Designing a nanobody against the Hymenobacter Suppressor of fused domain protein

Target sequence: MNAYQQALLAHYAHQWGIQPTALATQRPSAHPVPATFQVLEFAPTPARTMWTYATCGMSLPNMPQQLELHLFSSQQSPELVDLLTAVAHYHQTAHALGVDHTVNFGVPWLPDSACSCGLVSLPYLDGPSLEQMPYQAQQVQCLWLIPITPTERDFKVAHGVEALEELFEQTGIDYVNPTRPSVV

Starting nanobody, numbered sequentially like the target: QVQLQESGGGLVQAGGSLRLSCAASGNISYAFRAGWYRQAPGKEREFVAGIRRRGYTKYADSVKGRFTISRDNAKNTVYLQMNSLKPEDTAVYYCAVKFFGARALGRKSDYWGQGTQVTVSS

Folding the sequences together gives this model.
Amino acid sequence: MNAYQQALLAHYAHQWGIQPTALATQRPSAHPVPATFQVLEFAPTPARTMWTYATCGMSLPNMPQQLELHLFSSQQSPELVDLLTAVAHYHQTAHALGVDHTVNFGVPWLPDSACSCGLVSLPYLDGPSLEQMPYQAQQVQCLWLIPITPTERDFKVAHGVEALEELFEQTGIDYVNPTRPSVV
Amino acid sequence: QVQLQESGGGLVQAGGSLRLSCAASGNISYAFRAGWYRQAPGKEREFVAGIRRRGYTKYADSVKGRFTISRDNAKNTVYLQMNSLKPEDTAVYYCAVKFFGARALGRKSDYWGQGTQVTVSS
Repeated sequence: MNAYQQALLAHYAHQWGIQPTALATQRPSAHPVPATFQVLEFAPTPARTMWTYATCGMSLPNMPQQLELHLFSSQQSPELVDLLTAVAHYHQTAHALGVDHTVNFGVPWLPDSACSCGLVSLPYLDGPSLEQMPYQAQQVQCLWLIPITPTERDFKVAHGVEALEELFEQTGIDYVNPTRPSVV
Repeated sequence: QVQLQESGGGLVQAGGSLRLSCAASGNISYAFRAGWYRQAPGKEREFVAGIRRRGYTKYADSVKGRFTISRDNAKNTVYLQMNSLKPEDTAVYYCAVKFFGARALGRKSDYWGQGTQVTVSS
């Protein structure tokens, strides 16, 4: 790990109250990313009853915005490492991601999931202390990747992100379960 | 983890104005929604005004055009400007915030203040 990645790991560990697991990069990636790139896995704790996966080195050094993404899961899943690696590749090579952007994976998050898209959201769960990491002269932004269905993505495109967020709040979506029902 | 304290209530003549403040002990800048509710004696608590994280505001019909909700993230405070007050606005006013998805953290999603009395005399 370089100095940036060590600072980012310390940031995550402080915010989430746990060190990452000894998750090795045991799976070959189909997506070319820098050799330093990692996805960190954080196990549940008494205070946080879900698995957390977070990128470590998602943005290239020359990109104007330093973005990192995280997601939550009710179960330990190596597929989510692959998913975040694919998003990191897309961010670096196709379209730089930011808040309120949607990503179409073309495949489900998990085998039985209707969620084949993602929404890049502010980290409402952890707040600005997680979101904002100063590093040297930069501000690193740590955002939340929320699993969404293609119908939810289309709704967001047609009606705006605030309308979709209102539906999420009204229904009480299970954001740690990518196999949740669609709200639309 | 979050405590809310309302202030700015009191006695005012009909047609007058008051500004309520809701100071939070925890960071509420990322709360999904912040709002004001009121409860008159013998009545159920009712929605007055709300503000979303993205700045969208919503008002009860009975106060629309007279009340304005706002917030100051730097001061971690939500405000309710109440103009053209009427005797029927007399109630205890409560500040509330809602956080998105707190269940997996073992936390309450809704937090309420203790309330501040507003009395509008004729």

Every structure and outcome here is a prediction, and nothing rests on measured binding.

Design 1. Problem: What follows from the binder swaps Tyr56→Val in CDR2 and Leu105→Ile in CDR3? Solution: The ranking is essentially unchanged, so the starting nanobody remains the parent sequence. Val56 rests against target Glu162 as tyrosine does, suggesting that this contact needs no ring. Ile105 keeps target Leu125 but lets go of Arg48 and Met50, with no evident net cost.

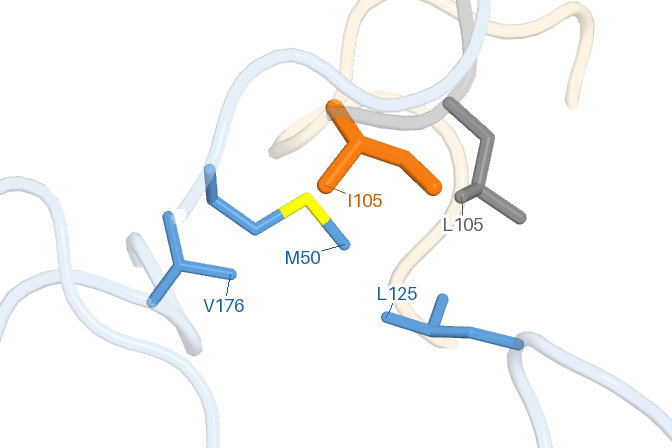
Leu105→Ile near target Met50, Leu125 and Val176, with the old side chain overlaid in gray, the new one in orange and target residues in blue. Here and below, any dashes link polar atoms that lie close in one sampled model; the text follows the consensus of the predictions, so the two can differ.

Design 2. Problem: How does the binder fare with Arg33→Tyr in CDR1 and Leu105→Pro? Solution: It ranks lower, and both swaps are dropped. In the parent sequence, Arg33 forms a salt bridge with target Glu166, and Leu105 lies against target Arg48, Met50 and Leu125. The variant cannot be placed reliably. Either the missing charge or proline's restricted backbone could be responsible.

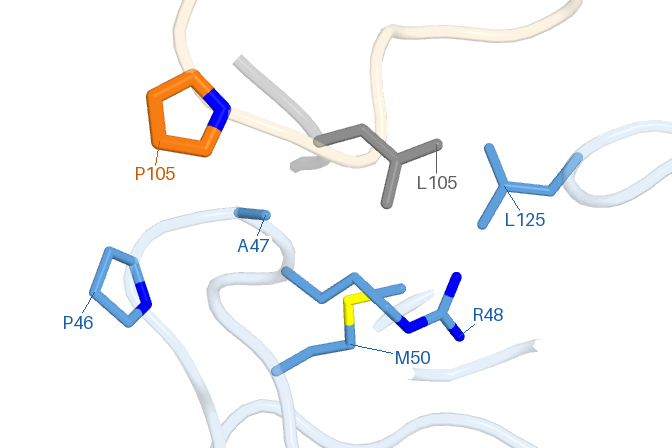
Leu105→Pro, overlaid on the earlier pose, near target Arg48, Met50 and Leu125.

Design 3. Problem: What does Arg53→Tyr do in CDR2? Solution: It brings a predicted gain and joins the parent sequence. Arginine touches target Leu122 and Tyr124, hydrogen-bonds to the latter and pairs with Glu165. Tyrosine gives up both polar links but keeps the packing, extends it to target Gly127 and Pro128, and hydrogen-bonds to Glu131. This largely nonpolar patch probably prefers an uncharged side chain.

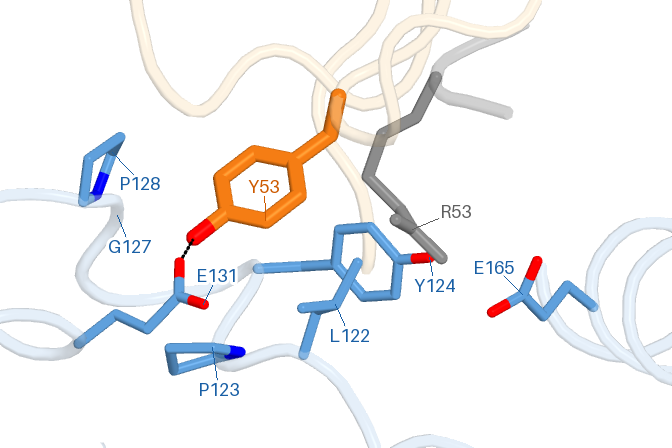
Arg53→Tyr among target Leu122, Tyr124, Pro128, Glu131 and Glu165.

Design 4. Problem: What happens when CDR3 takes both Phe100→Thr and Ala104→Tyr? Solution: The design ranks higher, and both swaps carry forward. Phe100 lies against target Tyr124, Trp144, Phe168 and Glu169, whereas threonine keeps Tyr124 and hydrogen-bonds to Glu169. Ala104 only grazes the target. Tyr104 packs against its Met50, Leu125, Tyr175 and Val176, hydrogen-bonds to Asp174 and the Tyr175 backbone, and binds Thr49 through its own backbone. Binder Arg103 also gains a salt bridge to target Asp174. A ring with a polar tip seems suited to this mixed surface, though this design cannot divide the credit between the swaps.

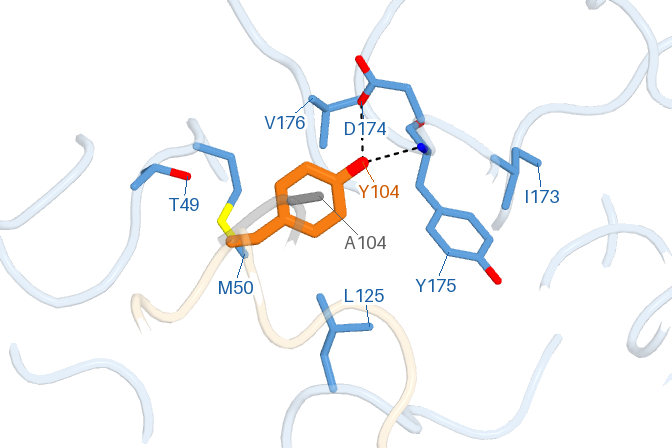
Ala104→Tyr, with the old binder overlaid, among target Thr49, Met50, Asp174, Tyr175 and Val176.

Design 5. Problem: Does Gly106→Arg in CDR3 change the ranking? Solution: Not appreciably, and the parent sequence stands. Glycine makes no lasting contact, while arginine reaches target Thr49 and hydrogen-bonds to the Pro46 backbone. Binder Arg103 meanwhile loses its salt bridge to target Asp174, so the changes may cancel.

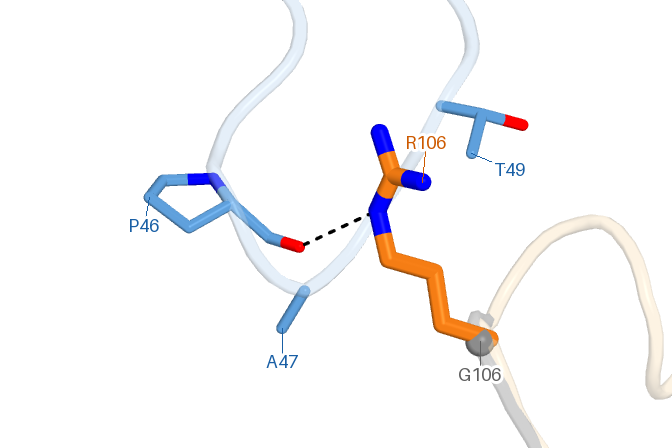
Gly106→Arg beside target Pro46, Ala47 and Thr49.

Design 6. Problem: Where do Tyr104→Gln and Leu105→Thr leave the binder? Solution: It ranks far lower, and neither swap is kept. Gln104 still hydrogen-bonds to target Thr49 and Asp174 and touches Val176, but it loses Met50, Leu125 and Tyr175. Thr105 merely brushes target Ala47, where leucine meets Arg48 and Leu125. The lost nonpolar contact at the two positions is a likely cause.

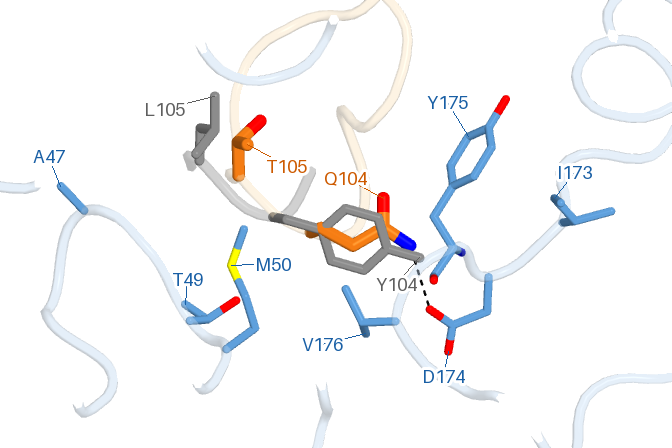
Tyr104→Gln and Leu105→Thr near target Ala47, Thr49, Met50, Asp174 and Tyr175.

Design 7. Problem: How does CDR2 respond to Tyr53→Leu with Tyr56→Lys? Solution: The design ranks about level with the parent sequence, which is retained. Tyr53, now modelled against target Leu122 and Tyr124 with a hydrogen bond to the latter, gives way to a leucine that only packs against Tyr124. Lys56 touches target Glu162 as tyrosine does, without forming a salt bridge. Neither ring appears essential.

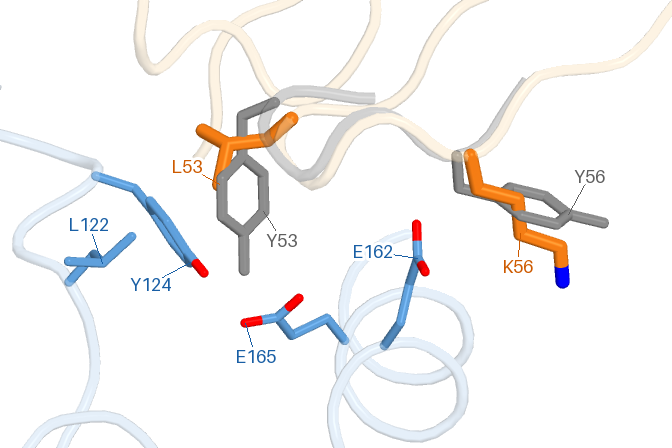
Tyr53→Leu and Tyr56→Lys near target Leu122, Tyr124, Glu162 and Glu165.

Design 8. Problem: What comes of Tyr30→Thr in CDR1 together with Gly101→Asn in CDR3? Solution: A predicted loss results, and both are discarded. Tyr30 covers target Leu122 to Tyr124, Gly127 and Pro128 and hydrogen-bonds to Glu131, while threonine reaches only Asp126 and Gly127. Gly101 hardly meets the target, whereas Asn101 adds hydrogen bonds to its Gly172, Ile173 and Tyr175. These may fail to repay the lost ring, or asparagine may itself disturb the loop.

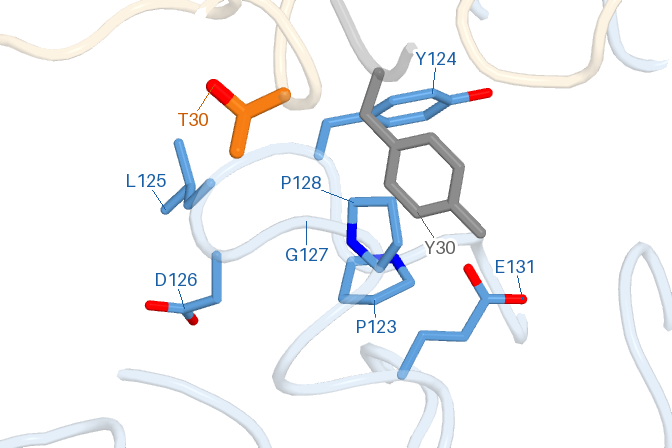
Tyr30→Thr beside target Tyr124, Asp126, Gly127, Pro128 and Glu131.

Design 9. Problem: What is the effect of Tyr53→Ile alone? Solution: The ranking holds steady, and the parent sequence keeps tyrosine. Isoleucine stays against target Tyr124 but loses the hydrogen bond to it and the contact with Leu122. Together with the leucine variant, this suggests that a sizeable uncharged side chain is enough here.

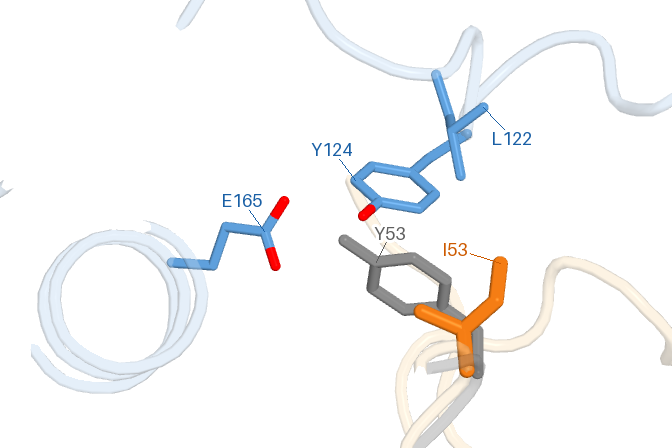
Tyr53→Ile near target Leu122, Tyr124 and Glu165.

Design 10. Problem: How does Tyr104→Gly compare with the parent sequence? Solution: It ranks lower and is set aside. Glycine preserves the backbone-to-backbone hydrogen bond with target Thr49, but the contacts with Met50, Leu125 and Asp174 to Val176 disappear. Neighboring binder residues pick up target Met50 and Leu125, apparently without making up the difference. This single swap shows that the tyrosine side chain contributes to the predicted binding.

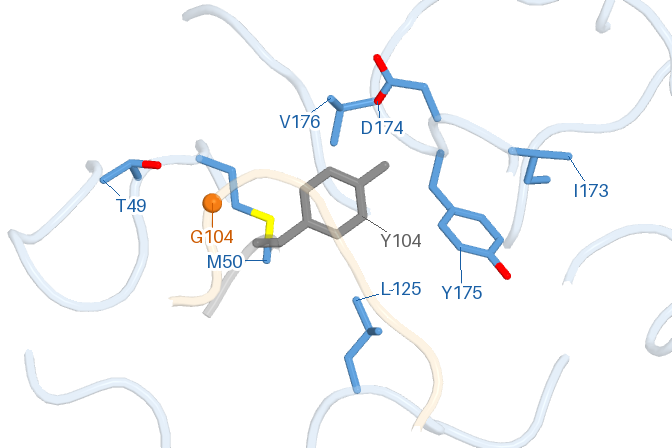
Tyr104→Gly among target Thr49, Met50, Leu125, Asp174, Tyr175 and Val176.

Design 11. Problem: What do Phe32→Trp in CDR1 and Gly101→Ile do together? Solution: They produce a large predicted loss, and neither carries forward. Trp32 meets the same target residues as phenylalanine, Glu165, Glu166 and Glu169, and Ile101 adds contact with target Gly172. Elsewhere, binder Arg52, Thr100 and Arg103 each lose a hydrogen bond. Extra bulk at either site may displace these neighbors, although the contacts hardly account for so large a drop.

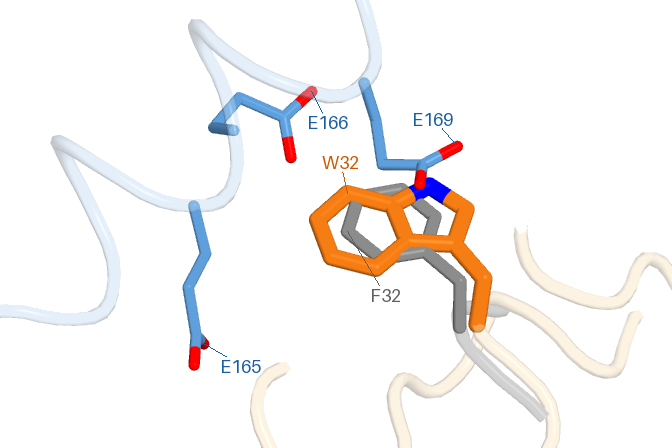
Phe32→Trp against target Glu165, Glu166 and Glu169.

Design 12. Problem: What does Arg54→Gly do in CDR2? Solution: The design ranks higher and becomes the parent sequence. Arginine forms salt bridges with target Asp100 and Glu165, hydrogen-bonds to Tyr124 and touches Glu162. Glycine only skims target Leu122, while binder Arg52 gains contact with target Tyr124. The contacts do not explain the gain, but glycine may ease the loop's turn or relieve crowding beside Arg52.

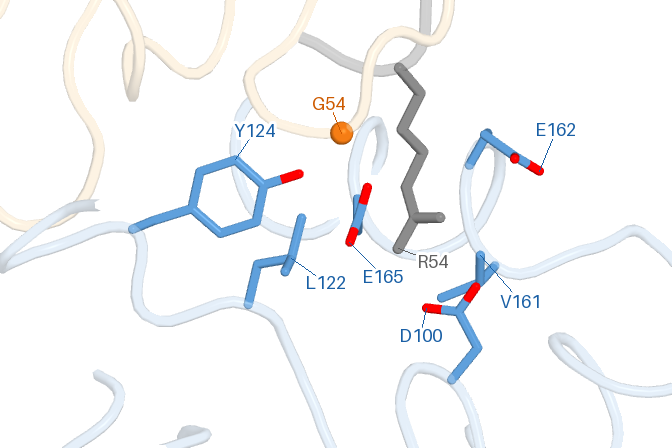
Arg54→Gly near target Asp100, Leu122, Tyr124, Glu162 and Glu165.

Design 13. Problem: How do Tyr30→Trp and Leu105→His fare as a pair? Solution: The pair ranks much lower and is dropped. Tyr30 now sits on target Gly127 and Pro128, and tryptophan spreads over Tyr124 to Pro128. His105 keeps target Arg48 but trades leucine's packing against Leu125 for a hydrogen bond to that residue's backbone. Binder Thr100 loses target Trp144, and binder Tyr104 loses one bond to target Thr49. The wider contact may come at the expense of CDR3's fit, with either swap a possible cause.

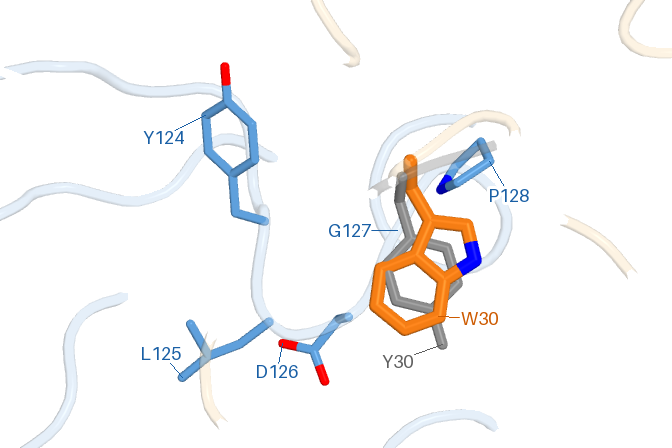
Tyr30→Trp along target Tyr124 to Pro128.

Design 14. Problem: What follows from Tyr104→Pro? Solution: The predicted loss is large, so tyrosine stays. Proline touches target Tyr175 and Val176 but loses Met50 and every hydrogen bond at this position, including those to Thr49. Binder Thr100 also loses its packing against target Trp144, Glu169 and Tyr175. Proline has no backbone NH to donate and restricts the loop, which may explain why it costs more than glycine does in design 10.

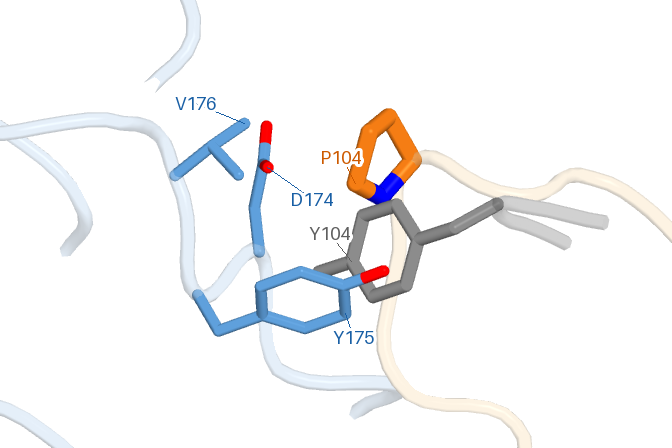
Tyr104→Pro, with the old binder overlaid, beside target Asp174, Tyr175 and Val176.

Design 15. Problem: Where does Tyr30→Ser place the binder? Solution: It ranks far below the parent sequence, which stays unchanged. Tyr30 rests on target Gly127 and Pro128, and with serine no dependable model of the complex emerges. Serine is probably too small to cover this patch. Size may not be the whole story, since tryptophan also appears in a lower-ranking design, albeit with a second swap.

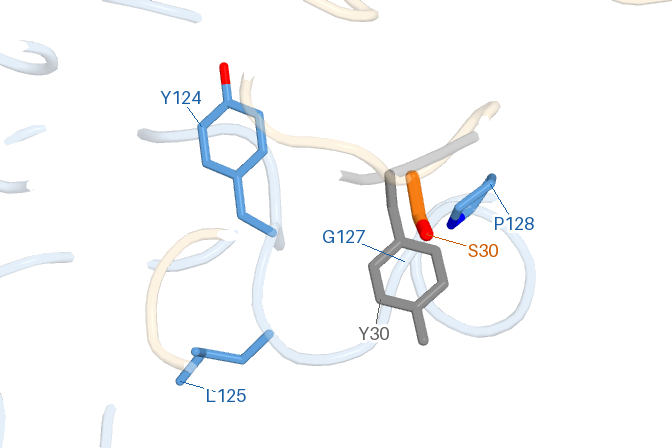
Tyr30→Ser near target Tyr124, Leu125, Gly127 and Pro128.

Design 12 is the best overall, carrying Arg53→Tyr, Arg54→Gly, Phe100→Thr and Ala104→Tyr. It ranks far higher than the starting nanobody, and its interface is predicted with confidence.

Final sequence: QVQLQESGGGLVQAGGSLRLSCAASGNISYAFRAGWYRQAPGKEREFVAGIRYGGYTKYADSVKGRFTISRDNAKNTVYLQMNSLKPEDTAVYYCAVKFTGARYLGRKSDYWGQGTQVTVSS

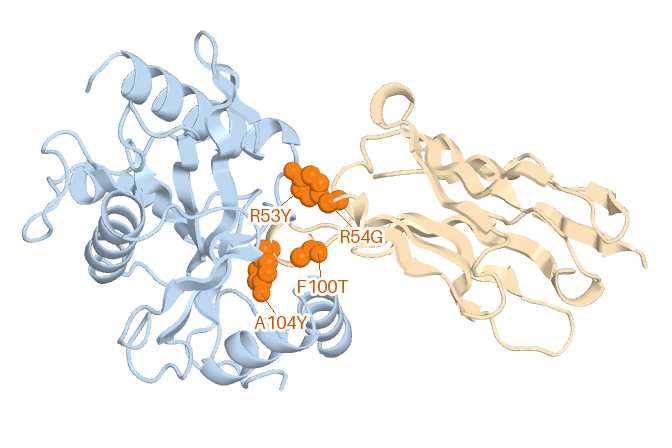
The final complex, with the target in pale blue, the binder in pale orange and the side chains that differ from the start as orange spheres.

What does this target want from a binder? The predictions favor two tyrosines above all: Tyr30 on target Gly127 and Pro128, and Tyr104 packed against target Met50, Tyr175 and Val176, with hydrogen bonds to Thr49 and Asp174. Near target Tyr124, they favor a sizeable uncharged residue at binder position 53 and glycine over arginine at 54. Binder positions 56 and 106 appear tolerant.

The final model also places binder Arg33, Arg52 and Lys58 against the target's acidic Glu165 and Glu166, with Phe32 alongside. Binder Thr100 hydrogen-bonds to target Glu169, binder Arg103 pairs with target Asp174, and binder Leu105 lies on target Arg48 and Leu125, though none of these roles is tested by a single swap.

The predictions disfavor serine at binder position 30 and glycine or proline at 104. Evidence from paired swaps also cautions against replacing Arg33, enlarging Phe32 or Gly101, or putting proline or a polar residue at 105. Extra contacts and salt bridges do not by themselves make a design rank higher.